# Fitting a nanobody to the Prp protease

A surface that mixes greasy side chains with hydroxyls, charges and exposed backbone poses a chemical problem: a binder must cover the nonpolar parts without stranding polar groups away from water. Such a site, built from helix, strands and loops, was the subject here. The target was the ribosomal-processing cysteine protease Prp from Lapidilactobacillus, possibly one domain of it, and the binder was a nanobody. All structures and outcomes were model predictions, so experiments might find otherwise.

Target sequence: MIQVVLHHEGDLTTPIDGYRIYGHANYAEKGQDIVCAAVSVLSVTITDELEAPIIESHSDNTLGVTQFKDCPENRVLINALEHGLRSIQRDYGGFIAVNDATGGW

Starting nanobody: QVQLQESGGGLVQAGGSLRLSCAASGSTIRNYLMGWYRQAPGKQRELVAVIFGRGTNYADSVKGRFTISRDNAKNTVYLQMDSLRPEDTAVYYCNAMDLFGGEGEYWGQGTQVTVSS

Predicted structure:
Amino acid sequence: MIQVVLHHEGDLTTPIDGYRIYGHANYAEKGQDIVCAAVSVLSVTITDELEAPIIESHSDNTLGVTQFKDCPENRVLINALEHGLRSIQRDYGGFIAVNDATGGW
Amino acid sequence: QVQLQESGGGLVQAGGSLRLSCAASGSTIRNYLMGWYRQAPGKQRELVAVIFGRGTNYADSVKGRFTISRDNAKNTVYLQMDSLRPEDTAVYYCNAMDLFGGEGEYWGQGTQVTVSS
């Protein structure tokens, strides 16, 4: 199962200021897993466009992205990432879990 | 499957510069978290720098001196090393991590960097 953590700078009503994505969907065989492919394309595309992000350590096959600039352009990108990931979860709920975090990760 | 080949290592005097290259084949590096690691004799391999998208991060010991970059058209990751110090002497390894596809990690063979005083 893919695990997604959307981190908020304050409570859940505040903007997302970081995200972590890790694990595998195990929906289908390697190279045929449409859930992994969807998460990968979305994550790559959004992270590629963010203004000044920091990539966290990846020693456990985790993508962590933090400290991106709080600006309208990045808010749109982060909203698109969240909406896309939750849409995948709605359709493939046994293969991806999207969770929110405040404070510690 | 990804194959990684490092180049650009060598002997350089302290204060000098080197640029390492990591040429990848078999898959596009865009979908991988790419990184440089180093291992000095008798020490554990340590992270030097990572790049994903336009996001980067560095070990504290190299911040301000080293710059990771990539060229997706050439399928190549670079490490520009400036203001080199004897303690930067190590074998430098390129790494590609498949975050979502279940392939794990791919490593290059390494390139030696030796910084003389």
């Amino acid at each position: 199962m893919i695990q997604v953590v959307l981190h908020h700078e304050g409570d859940l009503t505040t903007p997302i200021d970081g995200y972590r994505i890790y694990g595998h969907a195990n929906y289908a065989e390697k190279g045929q897993d449409i859930v992994c492919a969807a998460v990968s394309v979305l994550s790559v595309t959004i992270t590629d466009e963010l203004e000044a992000p920091i990539i966290e350590s990846h020693s456990d096959n985790t993508l962590g992205v933090t400290q991106f600039k709080d600006c309208p352009e990045n808010r749109v990108l982060i909203n698109a990432l969240e909406h896309g990931l939750r849409s995948i979860q709605r359709d493939y709920g046994g293969f991806i879990a999207v969770n929110d975090a405040t404070g510690g990760w | 499957q990804v194959q990684l080949q490092e180049s650009g290592g060598g002997l350089v005097q302290a204060g000098g510069s080197l640029r390492l290259s990591c040429a990848a084949s078999g898959s596009t590096i865009r979908n991988y978290l790419m990184g440089w690691y180093r291992q000095a004799p008798g020490k554990q391999r340590e992270l030097v720098a990572v790049i994903f998208g336009r996001g980067t991060n560095y070990a504290d010991s190299v911040k301000g001196r080293f710059t990771i970059s990539r060229d997706n058209a050439k399928n190549t990751v670079y490490l520009q090393m400036d203001s080199l110090r004897p303690e930067d002497t190590a074998v430098y390894y390129c790494n590609a991590m498949d975050l979502f596809g279940g392939e794990g990690e791919y490593w290059g063979q390494g390139t030696q960097v030796t910084v003389s005083s």

Numbering runs sequentially along each chain, without an antibody scheme. Each mutant was built on and compared with the reference, the best design so far. All swaps were in the nanobody's binding loops, CDR1 to CDR3.

## 1. p.Met97Leu

The CDR3 swap p.Met97Leu left predicted affinity about unchanged. Methionine had rested against the target's His58 and Asn61, while the shorter leucine kept only Asn61. The starting design remained the reference.

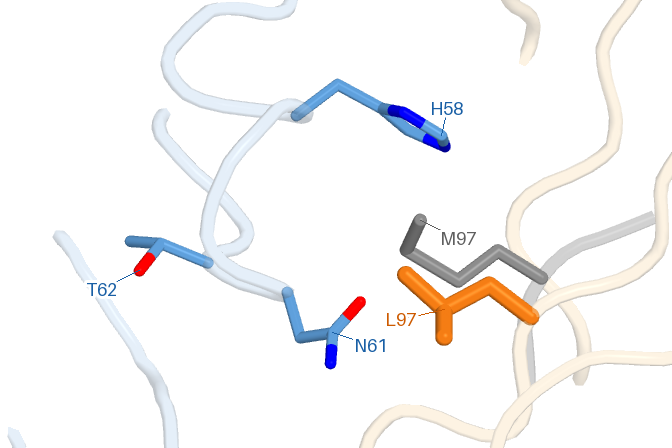
The p.Met97Leu swap near target His58 and Asn61, with the old side chain gray, the new one orange and target residues blue. Here and below, any dashes link polar atoms that lie close in one sampled model; the description keeps to bonds found in a majority of the models.

## 2. p.Gly55Met and p.Met97Thr

Together, p.Gly55Met in CDR2 and p.Met97Thr were predicted to impair binding severely. Gly55 had grazed the target's Pro53 and Ile55, and Met97 had met His58 and Asn61. The mutant had no reliable placement, so added bulk at 55 and lost reach at 97 were both suspects.

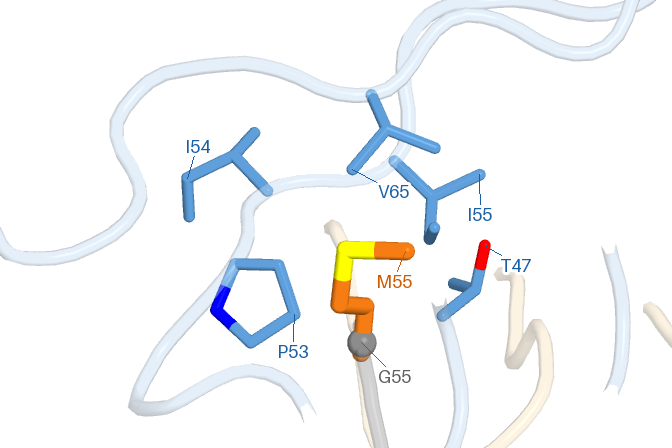
The p.Gly55Met swap, overlaid on the reference pose, near target Pro53 and Ile55.

## 3. p.Arg54Tyr and p.Glu105Gln

The calculation was indifferent to p.Arg54Tyr in CDR2 with p.Glu105Gln in CDR3. Tyrosine lay against target Asp48 as arginine had, suggesting that positive charge was dispensable there. Residue 105 traded a faint touch on target Asn61 for one on Ser59. The nanobody's Asp98 gained a backbone hydrogen bond to Asn61, while its Gly102 lost one to His24. Neither swap was kept.

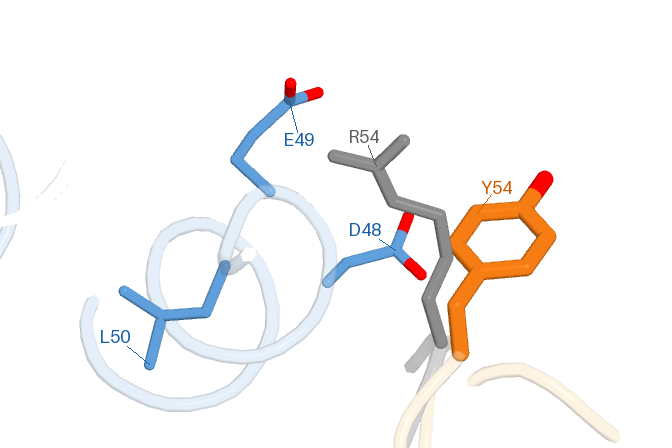
The p.Arg54Tyr swap beside target Asp48, Glu49 and Leu50.

## 4. p.Arg54Ser and p.Gly55Phe

Predicted affinity fell steeply with p.Arg54Ser and p.Gly55Phe. Arg54 had leaned on target Asp48, with Gly55 just reaching Pro53 and Ile55, but the mutant could not be positioned confidently. Enlarging the glycine was a feature shared with mutant 2, though again it had not been tested alone.

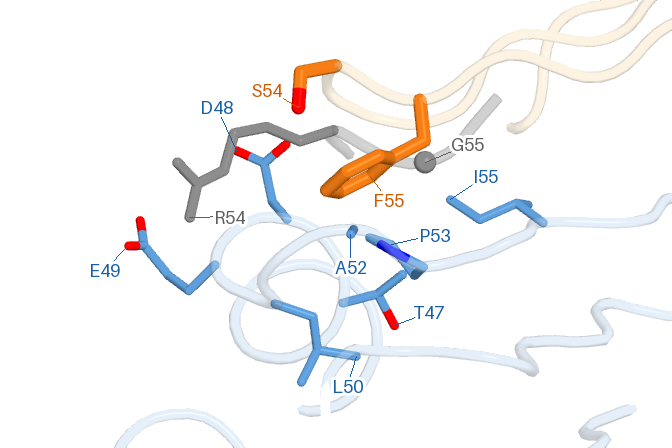
The p.Arg54Ser and p.Gly55Phe swaps near target Asp48, Pro53 and Ile55.

## 5. p.Phe52Tyr

With p.Phe52Tyr in CDR2, the nanobody was predicted to bind far better. The ring kept its contacts with target Val44, Thr47, Ile55 and Leu63. Tyrosine also packed against Ser43 and hydrogen-bonded to that residue and the Val44 backbone. Its hydroxyl evidently found polar partners on the helix without sacrificing nonpolar contact. The nanobody's Thr56 gained a backbone-to-backbone bond with target Pro53 as well. This mutant became the reference.

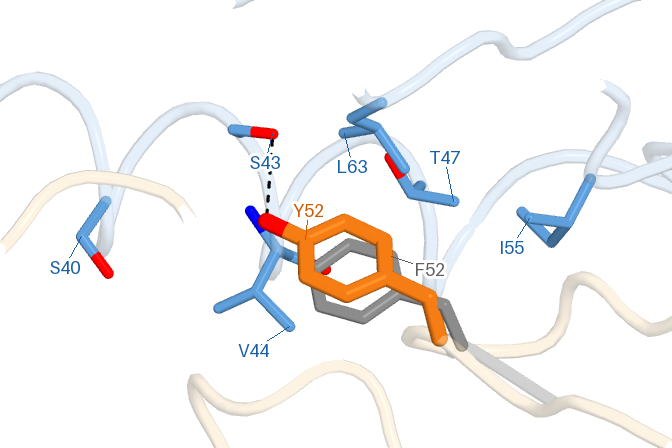
The p.Phe52Tyr swap among target Ser43, Val44, Thr47, Ile55 and Leu63.

## 6. p.Asn31Arg and p.Tyr52Asn

The calculation strongly disfavored p.Asn31Arg in CDR1 combined with p.Tyr52Asn, and gave no dependable pose. Asn31 had only brushed target Ser40, Val41 and Val44, whereas Tyr52 had bridged helix and strands. Losing that ring seemed the likelier cause, although the arginine could have contributed.

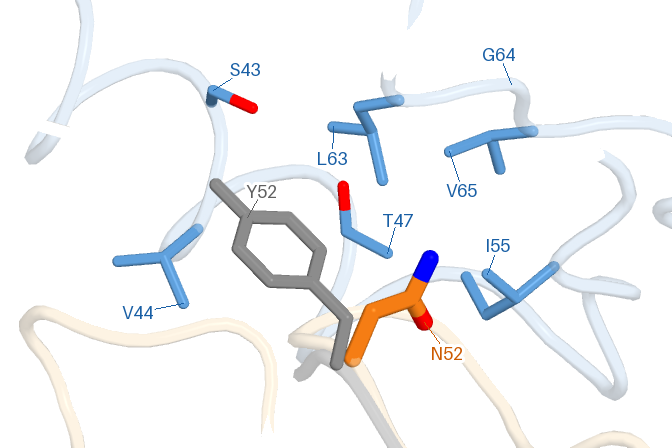
The p.Tyr52Asn swap, overlaid on the reference pose, near target Ser43, Val44 and Leu63.

## 7. p.Gly55Tyr

On its own, p.Gly55Tyr lowered predicted affinity sharply. Glycine had made slight contact with target Thr47, Pro53 and Ile55, and the tyrosine mutant had no convincing pose. The position may have lacked room for a side chain, or needed backbone angles that glycine adopts easily. Either explanation would also fit the methionine and phenylalanine mutants.

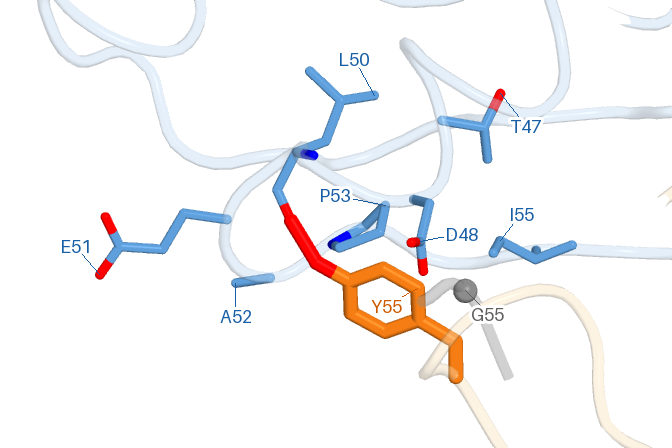
The p.Gly55Tyr swap near target Thr47, Pro53 and Ile55.

## 8. p.Asn31Asp and p.Glu103Ile

The mutant carrying p.Asn31Asp and, in CDR3, p.Glu103Ile was predicted to bind much worse. Asn31 had skimmed the target helix, and Glu103 had lain against target Lys30. Removing an acid beside lysine, or adding one near valines, could have been costly, but without a trustworthy pose the cause stayed open.

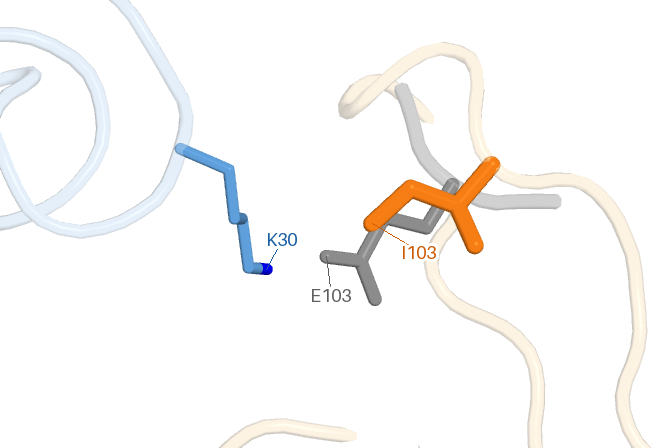
The p.Glu103Ile swap, overlaid on the reference pose, beside target Lys30.

## 9. p.Arg54Ser and p.Leu99Ile

Pairing p.Arg54Ser with p.Leu99Ile in CDR3 was predicted to improve binding. Serine preserved arginine's packing and backbone hydrogen bond with target Asp48, and added bonds to the backbone of Thr47 and Leu50. A short hydroxyl side chain plausibly suited these exposed groups at the helix end. Isoleucine contacted target Leu63 just as leucine had. Neither swap was isolated, and both entered the reference.

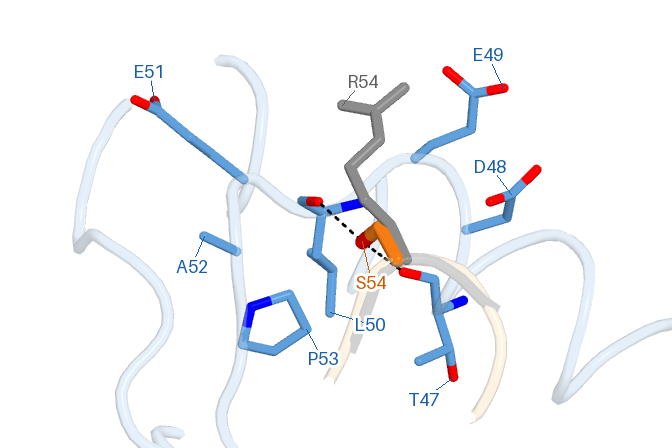
The p.Arg54Ser swap beside target Thr47, Asp48 and Leu50.

## 10. p.Thr56Ser and p.Phe100Tyr

A large drop in predicted affinity followed p.Thr56Ser in CDR2 with p.Phe100Tyr in CDR3, leaving the pose uncertain. Thr56 had paired its backbone with target Pro53 and Ile55, while Phe100 had nestled against Ile21, Val39, Ser40 and Ser43. An added hydroxyl may have fitted poorly there, or serine may have loosened CDR2.

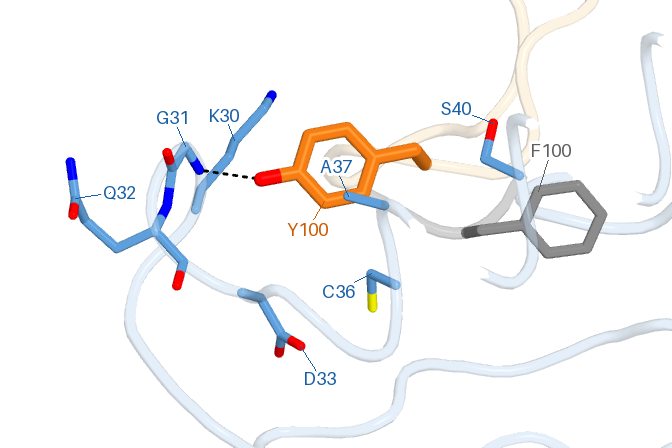
The p.Phe100Tyr swap near target Cys36, Ala37 and Ser40.

## 11. p.Met97Leu and p.Asp98Glu

The CDR3 swaps p.Met97Leu and p.Asp98Glu made little difference to predicted binding. Leucine retained methionine's contact with target Asn61. Asp98 had lacked a steady partner, and the longer glutamate reached target Lys30 to form a salt bridge. That new contact brought no clear net gain, and the reference stood.

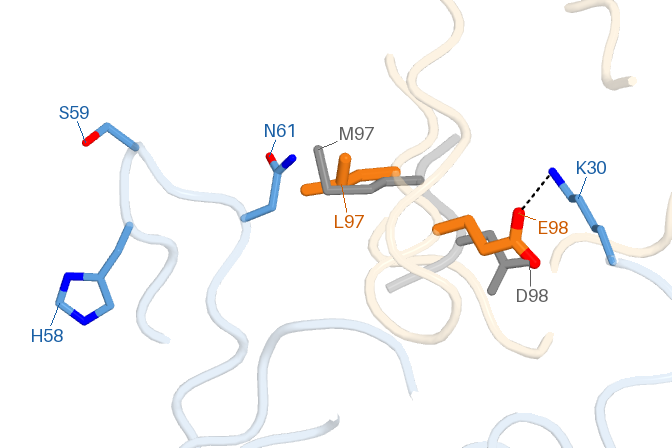
The p.Met97Leu and p.Asp98Glu swaps near target Lys30 and Asn61.

## 12. p.Tyr52Met and p.Phe100Asn

Combining p.Tyr52Met with p.Phe100Asn was heavily disfavored by the calculation. Methionine still touched target Val44, Thr47 and Leu63, but lost tyrosine's hydrogen bonds and its packing on Ser43 and Ile55. Asparagine kept target Ile21 and Val39 but lost Ser40 and Ser43.

The nanobody's Ser54 also gave up its contacts with Thr47 and Asp48. New salt bridges from its Arg30 to target Asp48 and Glu49, and a backbone bond from its Gly53 to Asp48, apparently could not compensate.

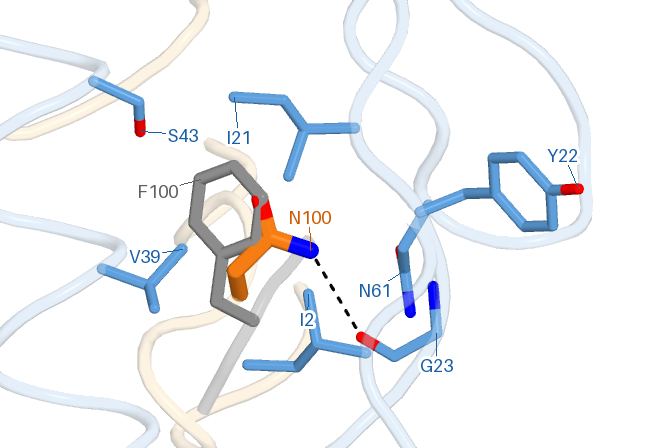
The p.Phe100Asn swap near target Ile21, Val39 and Ser43.

## 13. p.Ile99Asn

The single swap p.Ile99Asn was predicted to impair binding greatly. Isoleucine had sat against target Leu63, and with asparagine no firm pose emerged. Although similar in size, an amide was probably a poor partner for that hydrocarbon surface.

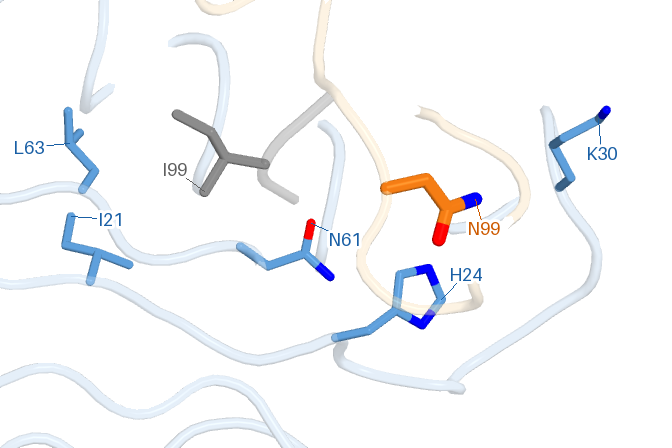
The p.Ile99Asn swap, overlaid on the reference pose, near target Ile21 and Leu63.

## 14. p.Val50Tyr and p.Thr56Asn

With p.Val50Tyr and p.Thr56Asn, both in CDR2, predicted affinity plunged and the placement became unreliable. Val50 had packed against target Ile55, which also paired with the Thr56 backbone, as did Pro53. A bulky ring might have crowded the strand, or asparagine might have reshaped the loop.

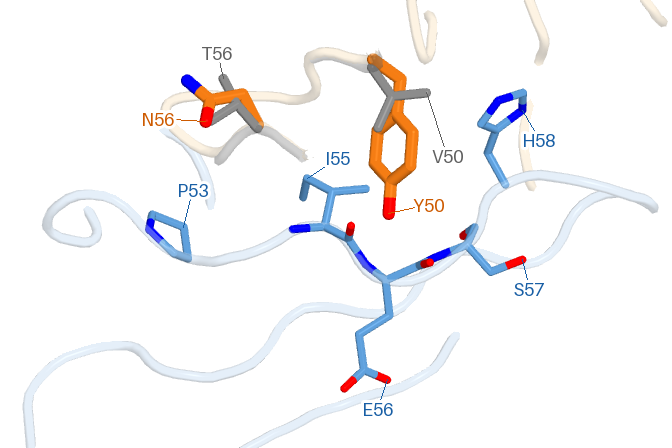
The p.Val50Tyr and p.Thr56Asn swaps, overlaid on the reference pose, near target Pro53 and Ile55.

## 15. p.Leu33Phe and p.Tyr52Leu

The nanobody was predicted to bind far worse with p.Leu33Phe in CDR1 and p.Tyr52Leu, and could not be placed with confidence. Leu33 had lightly touched target Ile55, Ser57 and Leu63. Leucine at 52 lacked tyrosine's reach and its hydroxyl for Ser43 and Val44, though crowding at 33 was also possible.

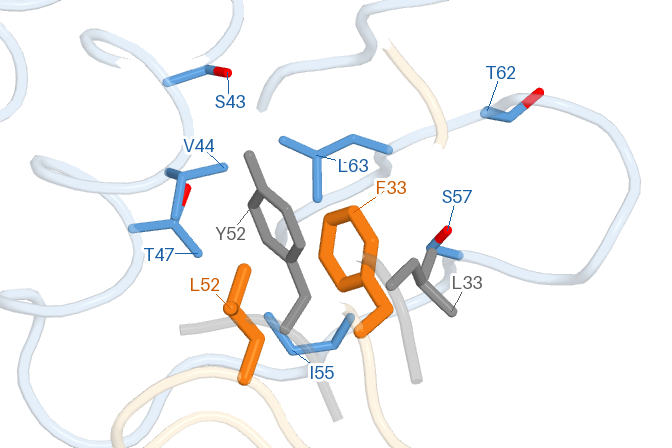
The p.Leu33Phe and p.Tyr52Leu swaps near target Ser43, Val44, Ile55 and Leu63.

## 16. p.Asp98Glu and p.Ile99Leu

Predicted affinity rose with p.Asp98Glu and p.Ile99Leu. Glutamate again formed the salt bridge to target Lys30 that aspartate had lacked. The restored leucine kept contact with target Leu63, while the nanobody's Phe100 lost Ser43. Since the same bridge had accompanied no gain in mutant 11, the benefit may have come from leucine or from the combination. Both swaps joined the reference.

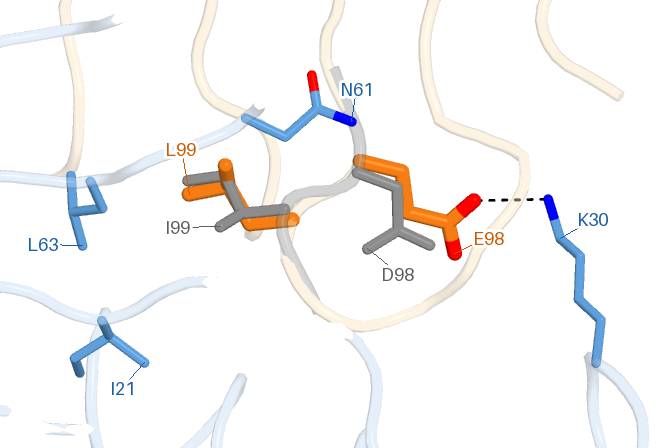
The p.Asp98Glu and p.Ile99Leu swaps near target Lys30 and Leu63.

## 17. p.Arg30Leu and p.Tyr52Asn

The calculation strongly disfavored p.Arg30Leu in CDR1 with p.Tyr52Asn, finding no credible pose. Arg30 had made only glancing contact with target Val44 and Thr45. As in mutant 6, removing the tyrosine's packing and hydrogen bonds was the more plausible cause, though it was not isolated.

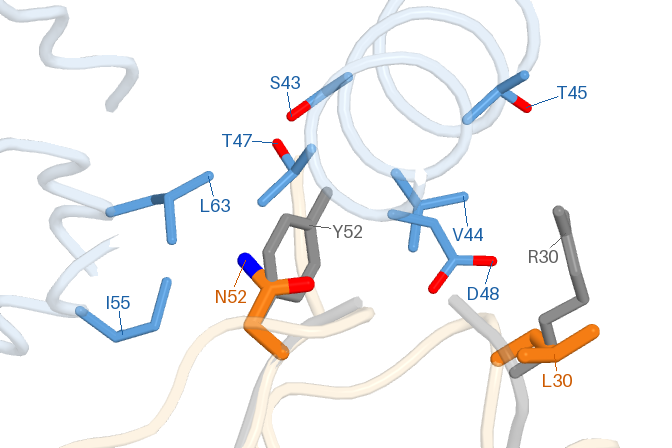
The p.Arg30Leu and p.Tyr52Asn swaps, overlaid on the reference pose, near target Ser43, Val44 and Thr45.

## 18. p.Leu99Trp

By itself, p.Leu99Trp caused a steep fall in predicted affinity. Leucine had packed against target Leu63, but the tryptophan mutant had no well-defined pose. Alongside the asparagine result, this suggested that position 99 needed moderate size as well as nonpolar character.

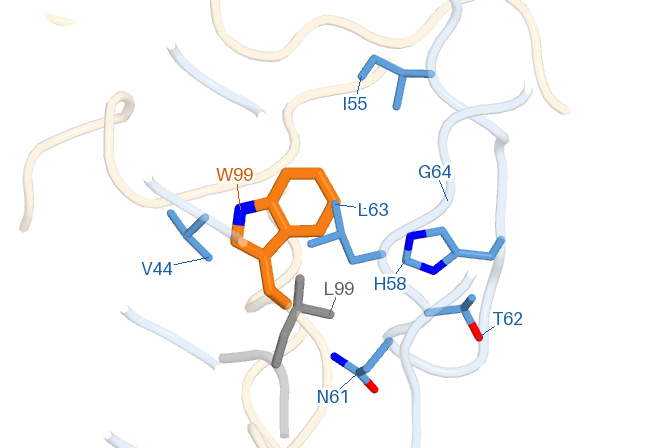
The p.Leu99Trp swap near target Ile55, Asn61 and Leu63.

## What the target wanted

Mutant 16 was the best design, carrying p.Phe52Tyr, p.Arg54Ser and p.Asp98Glu. It was predicted to bind far better than the starting nanobody, with moderate confidence in its interface.

Final nanobody: QVQLQESGGGLVQAGGSLRLSCAASGSTIRNYLMGWYRQAPGKQRELVAVIYGSGTNYADSVKGRFTISRDNAKNTVYLQMDSLRPEDTAVYYCNAMELFGGEGEYWGQGTQVTVSS

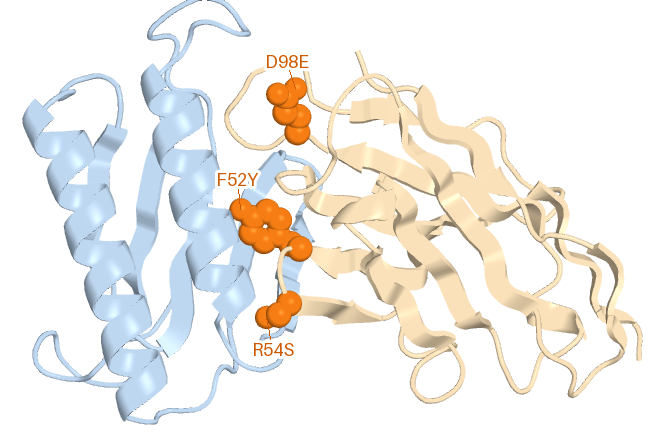
The final complex, with the target pale blue, the nanobody pale orange and side chains that differ from the start as orange spheres.

In CDR2, the predictions most clearly favored Tyr52, with a ring for target Val44, Thr47, Ile55 and Leu63 and a hydroxyl for Ser43 and the Val44 backbone. They supported a small polar Ser54 at the helix end, though only as part of a pair, and glycine at 55. The nanobody's Val50, Thr56 and Asn57 held the target's edge around Pro53 to Ile55 through packing and backbone hydrogen bonds.

In CDR3, the predictions favored a medium aliphatic residue at 99 against target Leu63. The best design retained Phe100 against Ile2, Ile21, Val39 and Ser40, and a Gly102 backbone bond to His24. Its Glu98 and Tyr106 engaged target Lys30, while position 97 accepted methionine or leucine beside Asn61.

The calculations argued against bulk at 55 and against an amide or large ring at 99. Replacing Tyr52, Thr56 or Phe100 also looked risky, although that evidence came from paired swaps.